# Side-chain swaps in a minibinder against a DUF4426 domain-containing protein

The target is a DUF4426 domain-containing protein. Its site combines strands and short helices bearing aromatic and aliphatic side chains, with charged residues nearby.

Target sequence: MQRLIKLFFITCLAFTFNAHSEQVSGAQYKELGQWQVHYIAFPSTFVQPKIAQAYGLERSGYKGIVNISILANDTNNTAQKAVLKGTAKNLLGNKQTLNFKEVIEGDAIYYLAQVNYTNEEVLRFEIEIQQDSQFQKLQFQQKFYVD

Starting binder, 66 residues: EDPRYMLRRAKKEALAAFFDYYDRAERADPDSAEARSLPANFWDYIYETLVEAERRFREYLRALQQ

A model of the two together, with the target as the first chain:
């Protein structure tokens, strides 16, 4: 992937909501304090093997990926660095600790974690996001399926 | 068929196209409309694709109820 292409796309289109976000019913973001926090969770098998390997992700029918992006509520929706601590809890109360890896792609910043699940399991996520004195809690859930 | 399995399958099928994201990004003429419409990076592509797939699936379910 060319460095110039990454800089161009990130600078101009850094995960903005201009053309796309306003039309998405079920868009997965929340306004939390002075942030727009974007989140999604999906099966790791959705990611091609070469791509999973490039980002150090394990592909498995029983593993999911959680992707969190934190944007400032400013004119540019500037990506934010933060400390993320989180858990995933199933409906029986069993917990998993989320270990987030920071991925920086030009001006974009992503936080990736993996989670284990069984077929038709609903996982409830609670993710604490802290930057300096600013603290917010993100909560969402995702049902997973095993192929 | 359980609608939740239909949604999962629709998301998986929509994501199949982005598995060649690197090929499209490398091959696109940087001055073309295609190059300008591509998401800035791979993780943007995944996010946008999955959110759009869910939107389309919800519309499909509503159409079946008419």
């Amino acid at each position: 992937m060319q460095r110039l292409i990454k800089l161009f796309f990130i600078t101009c289109l850094a995960f903005t909501f201009n053309a796309h976000s306003e039309q998405v019913s079920g868009a997965q973001y929340k306004e939390l304090g002075q942030w727009q926090v974007h989140y999604i969770a999906f099966p790791s098998t959705f990611v091609q093997p070469k791509i999973a390997q490039a980002y150090g992700l394990e592909r498995s029918g029983y593993k999911g990926i959680v992707n969190i992006s934190i944007l400032a509520n400013d004119t540019n929706n500037t990506a934010q660095k933060a400390v993320l601590k989180g858990t995933a809890k199933n409906l029986l109360g069993n917990k998993q600790t989320l270990n987030f890896k920071e991925v920086i792609e030009g001006d974009a910043i992503y936080y990736l974690a993996q989670v284990n699940y069984t077929n038709e399991e609903v996982l409830r996520f609670e993710i604490e996001i802290q930057q300096d004195s600013q603290f917010q809690k993100l909560q969402f859930q995702q049902k997973f399926y095993v192929d | 068929e359980d609608p939740r399995y239909m949604l999962r399958r629709a998301k998986k099928e929509a994501l199949a196209a982005f598995f060649d994201y690197y090929d499209r990004a490398e091959r696109a003429d940087p001055d073309s409309a295609e190059a300008r419409s591509l998401p800035a990076n791979f993780w943007d592509y995944i996010y946008e694709t999955l959110v759009e797939a869910e939107r389309r699936f919800r519309e499909y379910l509503r159409a079946l109820q008419q």

The binder's first helix lies against target Phe46, Tyr145 and Asp147, while its second meets target residues including Ile40, Tyr55 and Tyr110. All structures and binding outcomes described here are computed, and none is measured. Each candidate makes one swap in the current lead, the best design up to that point.

## Y47Q

The modelled interface after Y47Q is plausibly as stable as before. In the second helix, binder Tyr47 rests against target His38 and Ile40, hydrogen bonding to His38 and the Gln28 backbone. Glutamine keeps the Ile40 and Gln28 contacts and trades His38 for a bond to the target's Tyr39 backbone, which may offset the missing ring. The starting design remains the current lead.

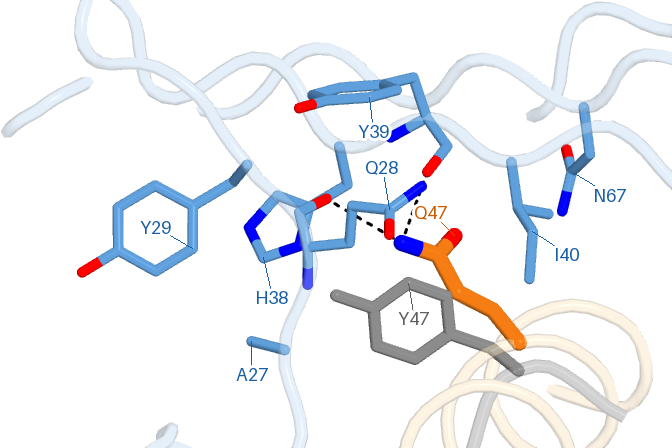
Y47Q, with the old side chain in gray, the new one in orange and target residues, including Gln28, His38, Tyr39 and Ile40, in blue. Throughout, dashed lines are the polar contacts of just the one model drawn; the description keeps to bonds found in a majority of the models.

## D44Y

Carrying D44Y, the binder is predicted to be weaker than the current lead. Asp44, in its second helix, hydrogen bonds to target Tyr110. The candidate cannot be placed reliably on the target, so its contacts are unknown, but a bulky ring may be a poor substitute for a short hydrogen bond acceptor. Aspartate stays.

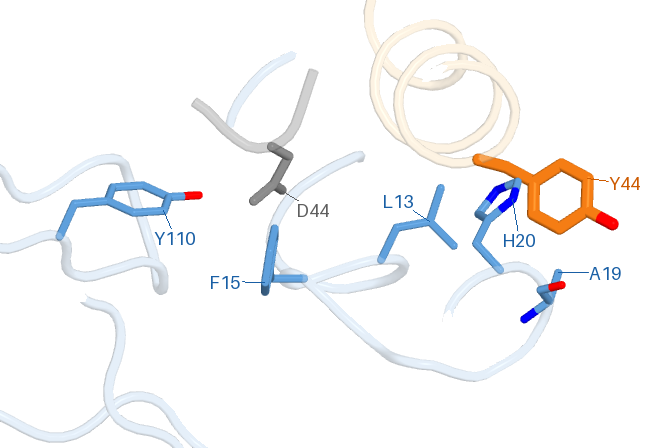
D44Y laid onto the earlier design's pose, with target Phe15, His20 and Tyr110.

## E48I

With E48I, the modelled complex seems just as tightly bound. Binder Glu48, in the second helix, has no consistent partner, whereas isoleucine meets target Thr16. Binder Asn41 and Asp44 meanwhile lose their hydrogen bonds to target Tyr110, so gain and loss may cancel. The swap is not kept.

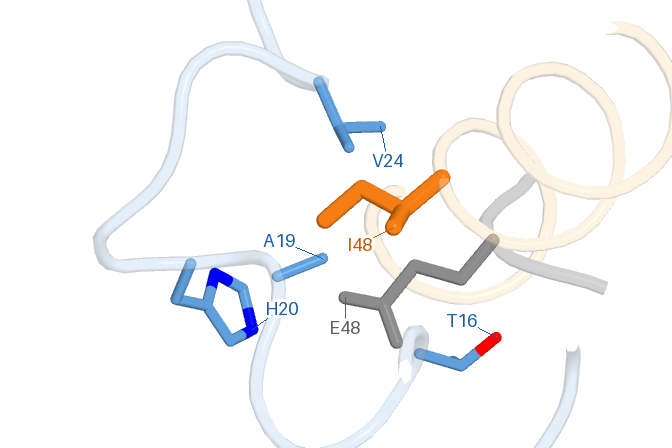
E48I with target Thr16, Ala19, His20 and Val24.

## V51F

Following V51F, the complex shows impaired predicted binding. Val51, in the binder's second helix, only grazes target Val24, Ala27 and Ile40. No dependable arrangement emerges with phenylalanine, so crowding by the larger ring is only a possible explanation. Valine is retained.

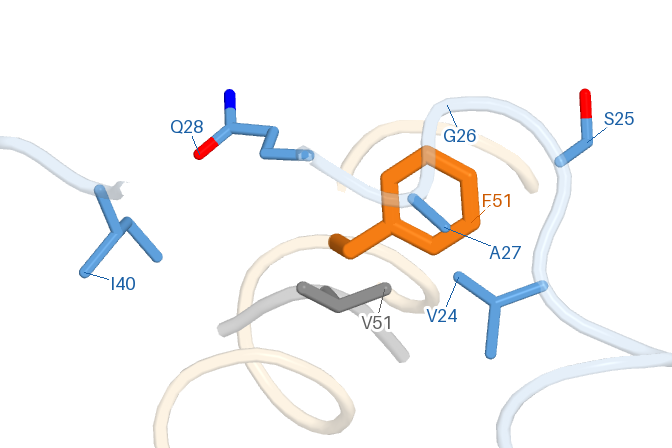
V51F laid onto the earlier design's pose, with target Val24, Ala27 and Ile40.

## F42D

The computed interface after F42D is plausibly less stable. Binder Phe42, in the second helix, sits against target Val47 and Ile51. The candidate's placement is uncertain, but a carboxylate would be expected to pay for shedding water beside these nonpolar groups. The current lead stands.

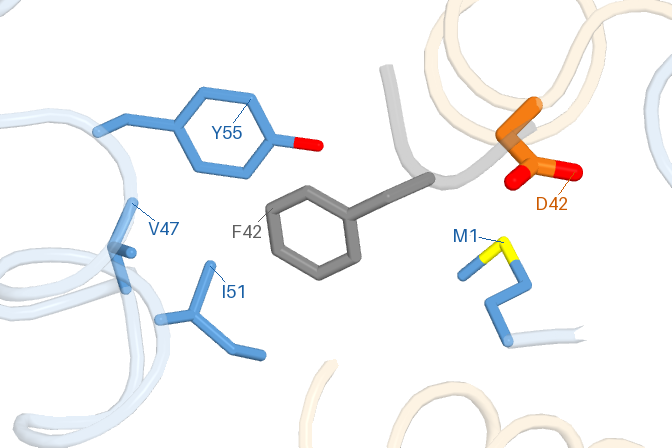
F42D laid onto the earlier design's pose, with target Val47, Ile51 and Tyr55.

## R8H

Carrying R8H, the binder is predicted to be far stronger than the current lead. Arg8, in its first helix, contacts target Phe46 and Tyr145, bonds to the Tyr145 backbone and forms a salt bridge with Asp147. Histidine nestles against all three and hydrogen bonds to Asp147. As the binder resettles, its Tyr5 gains hydrogen bonds to target Tyr145 and Asp147 and gives up one to Glu120.

A compact polar ring may fit this mixed aromatic and acidic patch better than a long, flexible cation. This candidate becomes the current lead.

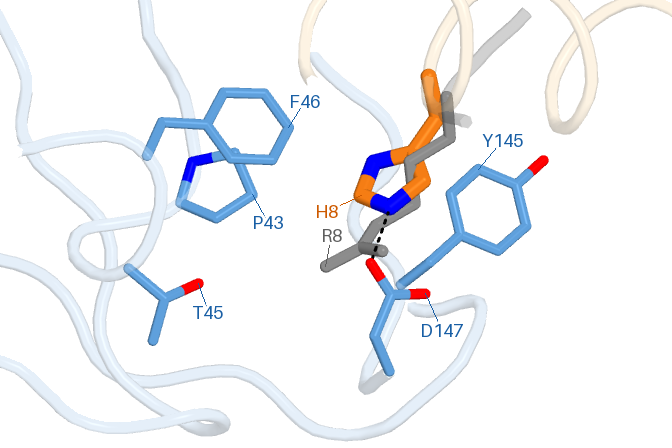
R8H with target Phe46, Tyr145 and Asp147.

## Y21L

With Y21L, the predicted complex seems as tightly bound as before. Binder Tyr21, in the first helix, makes no lasting target contact, and leucine merely brushes target Phe8. The binder moves and its Asn41 leaves target Tyr110, with little apparent consequence. The swap is set aside.

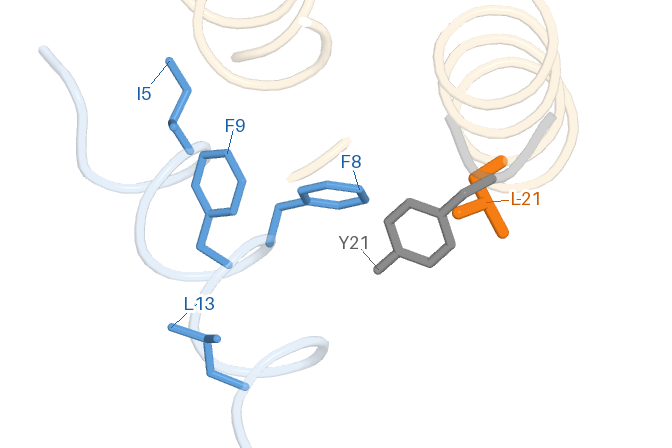
Y21L with target Ile5, Phe8, Phe9 and Leu13.

## L50Q

Following L50Q, computed binding is impaired. Leu50, in the binder's second helix, covers target Ile40 and Phe42, while glutamine reaches only Ile40. Binder Asn41 also parts from target Tyr110. A polar amide is probably a poorer match than leucine for this hydrophobic strand surface, and leucine stays.

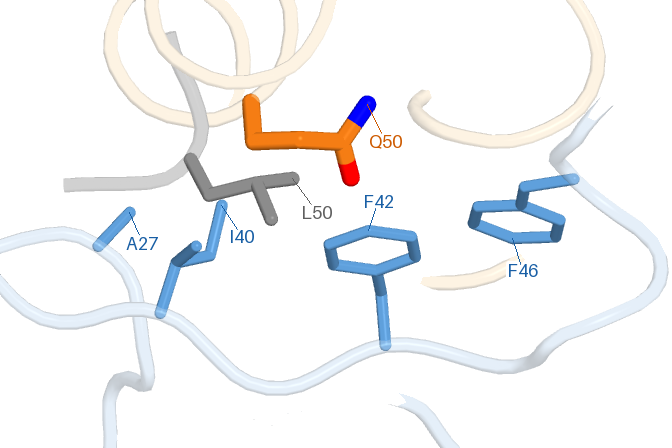
L50Q with target Ala27, Ile40, Phe42 and Phe46.

## N41L

After N41L, the modelled interface is plausibly no more or less stable. Binder Asn41, in the second helix, touches and hydrogen bonds to target Tyr110, whereas leucine only skims Glu105. In the adjusted complex, the backbone of binder Phe42 and Trp43 bonds to target Glu105, perhaps making up the loss. The swap is not carried forward.

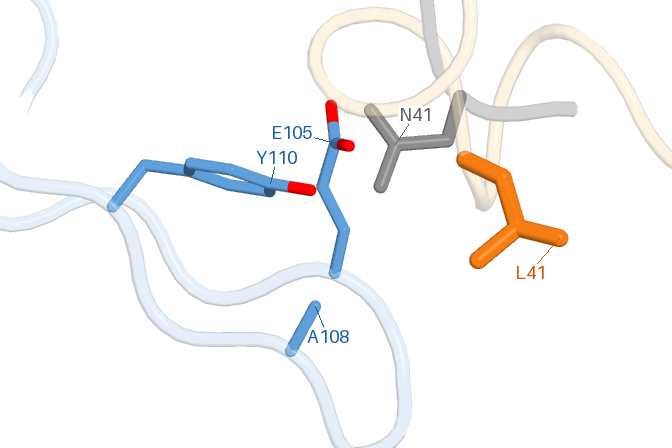
N41L with target Glu105, Ala108 and Tyr110.

## A33D

Carrying A33D, the design is expected to bind much like the current lead. Neither alanine nor aspartate at this second-helix position holds a contact with the target, which probably explains why the charge is tolerated. Alanine is kept.

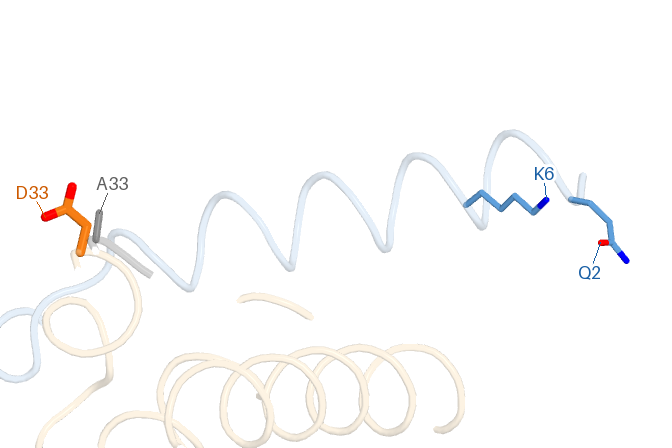
A33D with target Gln2 and Lys6.

## F42I

With F42I, the modelled complex seems more tightly bound. In the current lead, binder Phe42 leans on target Ile51, while isoleucine engages target Tyr55 as the binder repositions. The smaller, branched side chain may sit better against this target helix while remaining hydrophobic.

The other changes do not obviously help: binder Arg4 meets the similarly charged target Lys143, and binder Tyr5 loses its bond to target Asp147. The current lead is now R8H/F42I.

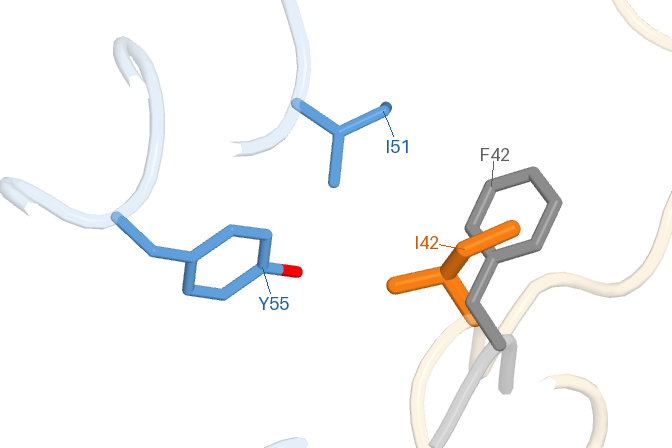
F42I with target Ile51 and Tyr55.

## R55T

Following R55T, the complex shows essentially unchanged predicted binding. Binder Arg55, in the second helix, has no regular partner, and threonine comes only fleetingly near target Gly26. Although the binder moves, little seems to be gained or lost, and the swap is dropped.

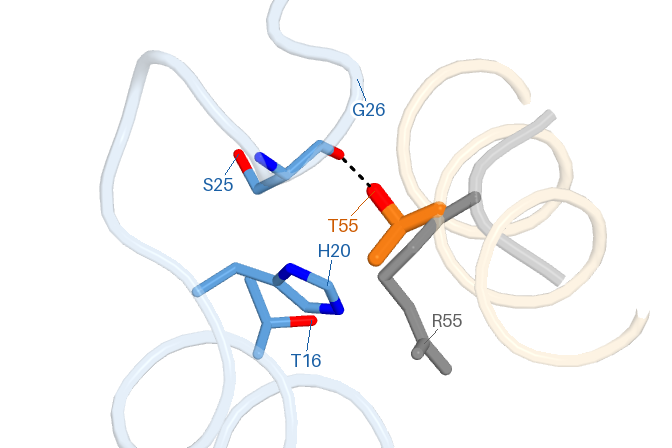
R55T with target Thr16, His20, Ser25 and Gly26.

## W43R

The computed interface after W43R is plausibly far less stable. Trp43, in the binder's second helix, lies among target Val47, Tyr55, Leu57, Tyr110 and Leu112. Arginine keeps both tyrosine contacts, reaches target Val103, and adds a hydrogen bond to Tyr55 and a salt bridge with Glu105. However, it abandons Val47, Leu57 and Leu112.

The new polar bonds apparently cannot replace a broad indole ring filling a hydrophobic pocket. Tryptophan is retained.

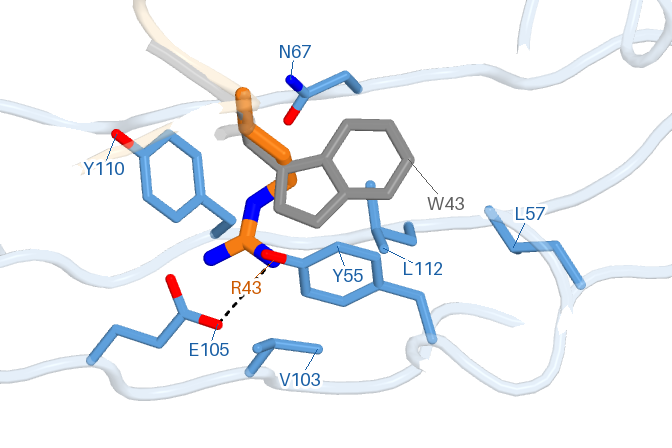
W43R with target Tyr55, Leu57, Glu105, Tyr110 and Leu112.

## R55Q

Carrying R55Q, the binder is predicted to be about as strong as the current lead. Glutamine reaches target Phe15, where binder Arg55 had no stable contact, but binder Asp2 loses its salt bridge with target Lys143 as the complex adjusts. These effects may balance, and arginine stays.

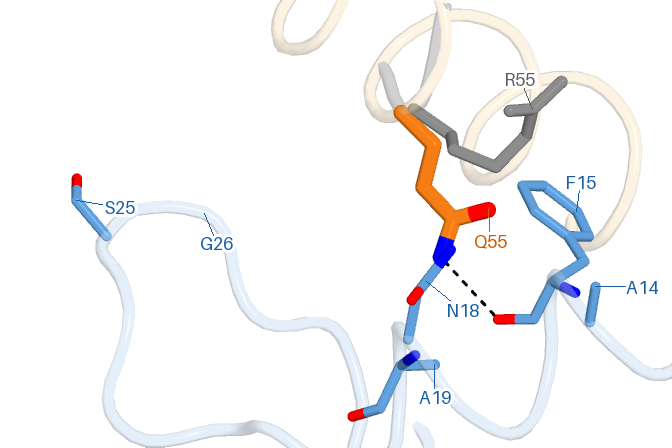
R55Q with target Phe15, Asn18, Ser25 and Gly26.

## I42K

With I42K, the predicted complex seems more loosely bound. Lysine lies against target Ile51 and gives up the contact of binder Ile42 with target Tyr55. Binder Phe19, Asp23 and Trp43 gain contacts elsewhere, apparently to insufficient effect. As with aspartate, a charge here seems ill suited to the nonpolar surface opposite. Isoleucine remains.

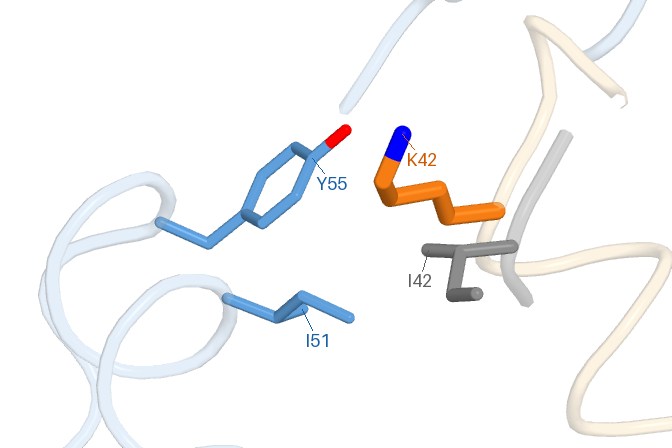
I42K with target Ile51 and Tyr55.

## P39R

Following P39R, the complex shows improved computed binding. Binder Pro39, in the second helix, has no persistent contact, and arginine only just reaches target Tyr55, so direct contact explains little.

Elsewhere, binder Phe19 gains contact with target Ile51, binder Tyr22 meets target Lys50, and binder Asp23 hydrogen bonds to target Gln48. Binder Glu26 loses its salt bridge with Lys50, and binder Asn41 leaves target Tyr110. Proline lacks the amide hydrogen used in helical bonding, so replacing it may let the helices settle more favorably. The swap joins the current lead.

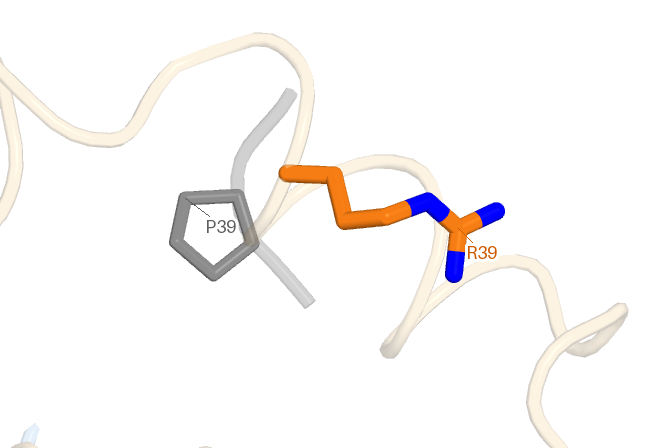
P39R, with the old binder laid onto the new pose and no target residue close enough to be drawn.

## A40L

The modelled interface after A40L is plausibly as stable as before. At this second-helix position, both alanine and leucine make only glancing contact with target Glu105. Binder Ile42 and Trp43 lose their backbone bonds to Glu105, and Ile42 also leaves target Ile51. The contacts do not explain why these losses are tolerated. The swap is not adopted.

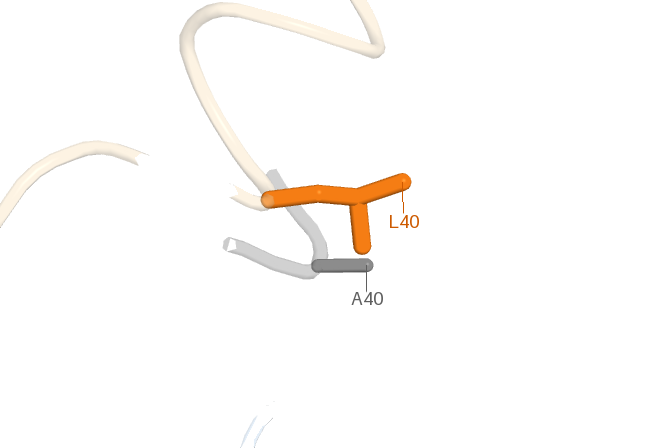
A40L, with no target residue close enough to be drawn.

## R8H/F42I/P39R and what the target wants

The best design overall carries R8H/F42I/P39R. It is predicted to bind far better than the starting design, with a confidently modelled interface.

Final sequence: EDPRYMLHRAKKEALAAFFDYYDRAERADPDSAEARSLRANIWDYIYETLVEAERRFREYLRALQQ

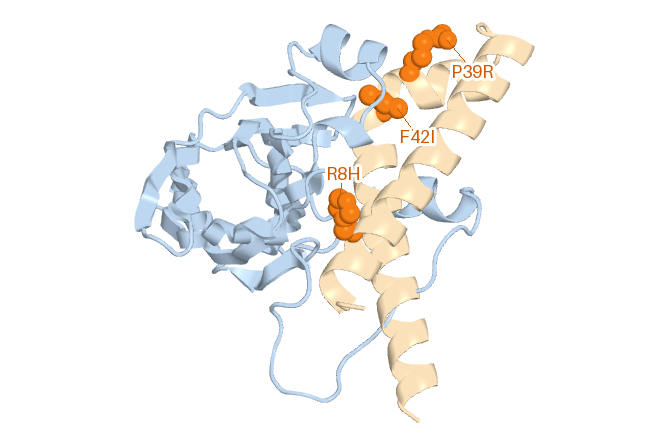
The whole final complex, with the target in pale blue, the binder in pale orange and the R8H/F42I/P39R side chains as orange spheres.

The predictions favor a hydrophobic core on the binder's second helix. Position 43 suits a large aromatic side chain, with tryptophan filling the pocket around target Tyr55, Leu57, Tyr110 and Leu112. Position 42 suits a nonpolar one against target Ile51 and Tyr55, with isoleucine preferred to phenylalanine, and position 50 suits leucine over target Ile40 and Phe42. Beside this core, the short polar Asp44 of the binder bonds to target Tyr110.

On the first helix, the predictions strongly favor histidine over arginine at position 8, facing target Phe46, Tyr145 and Asp147. They also prefer arginine to proline at binder position 39, possibly for reasons of backbone shape. The swaps tried at binder positions 21, 33, 40, 41, 47, 48 and 55 make little predicted difference.

The models argue against charge at binder positions 42 and 43, a polar amide at 50, and bulky rings at 44 and 51. Within the hydrophobic core, they favor keeping nonpolar contact even when a replacement offers a new hydrogen bond or salt bridge.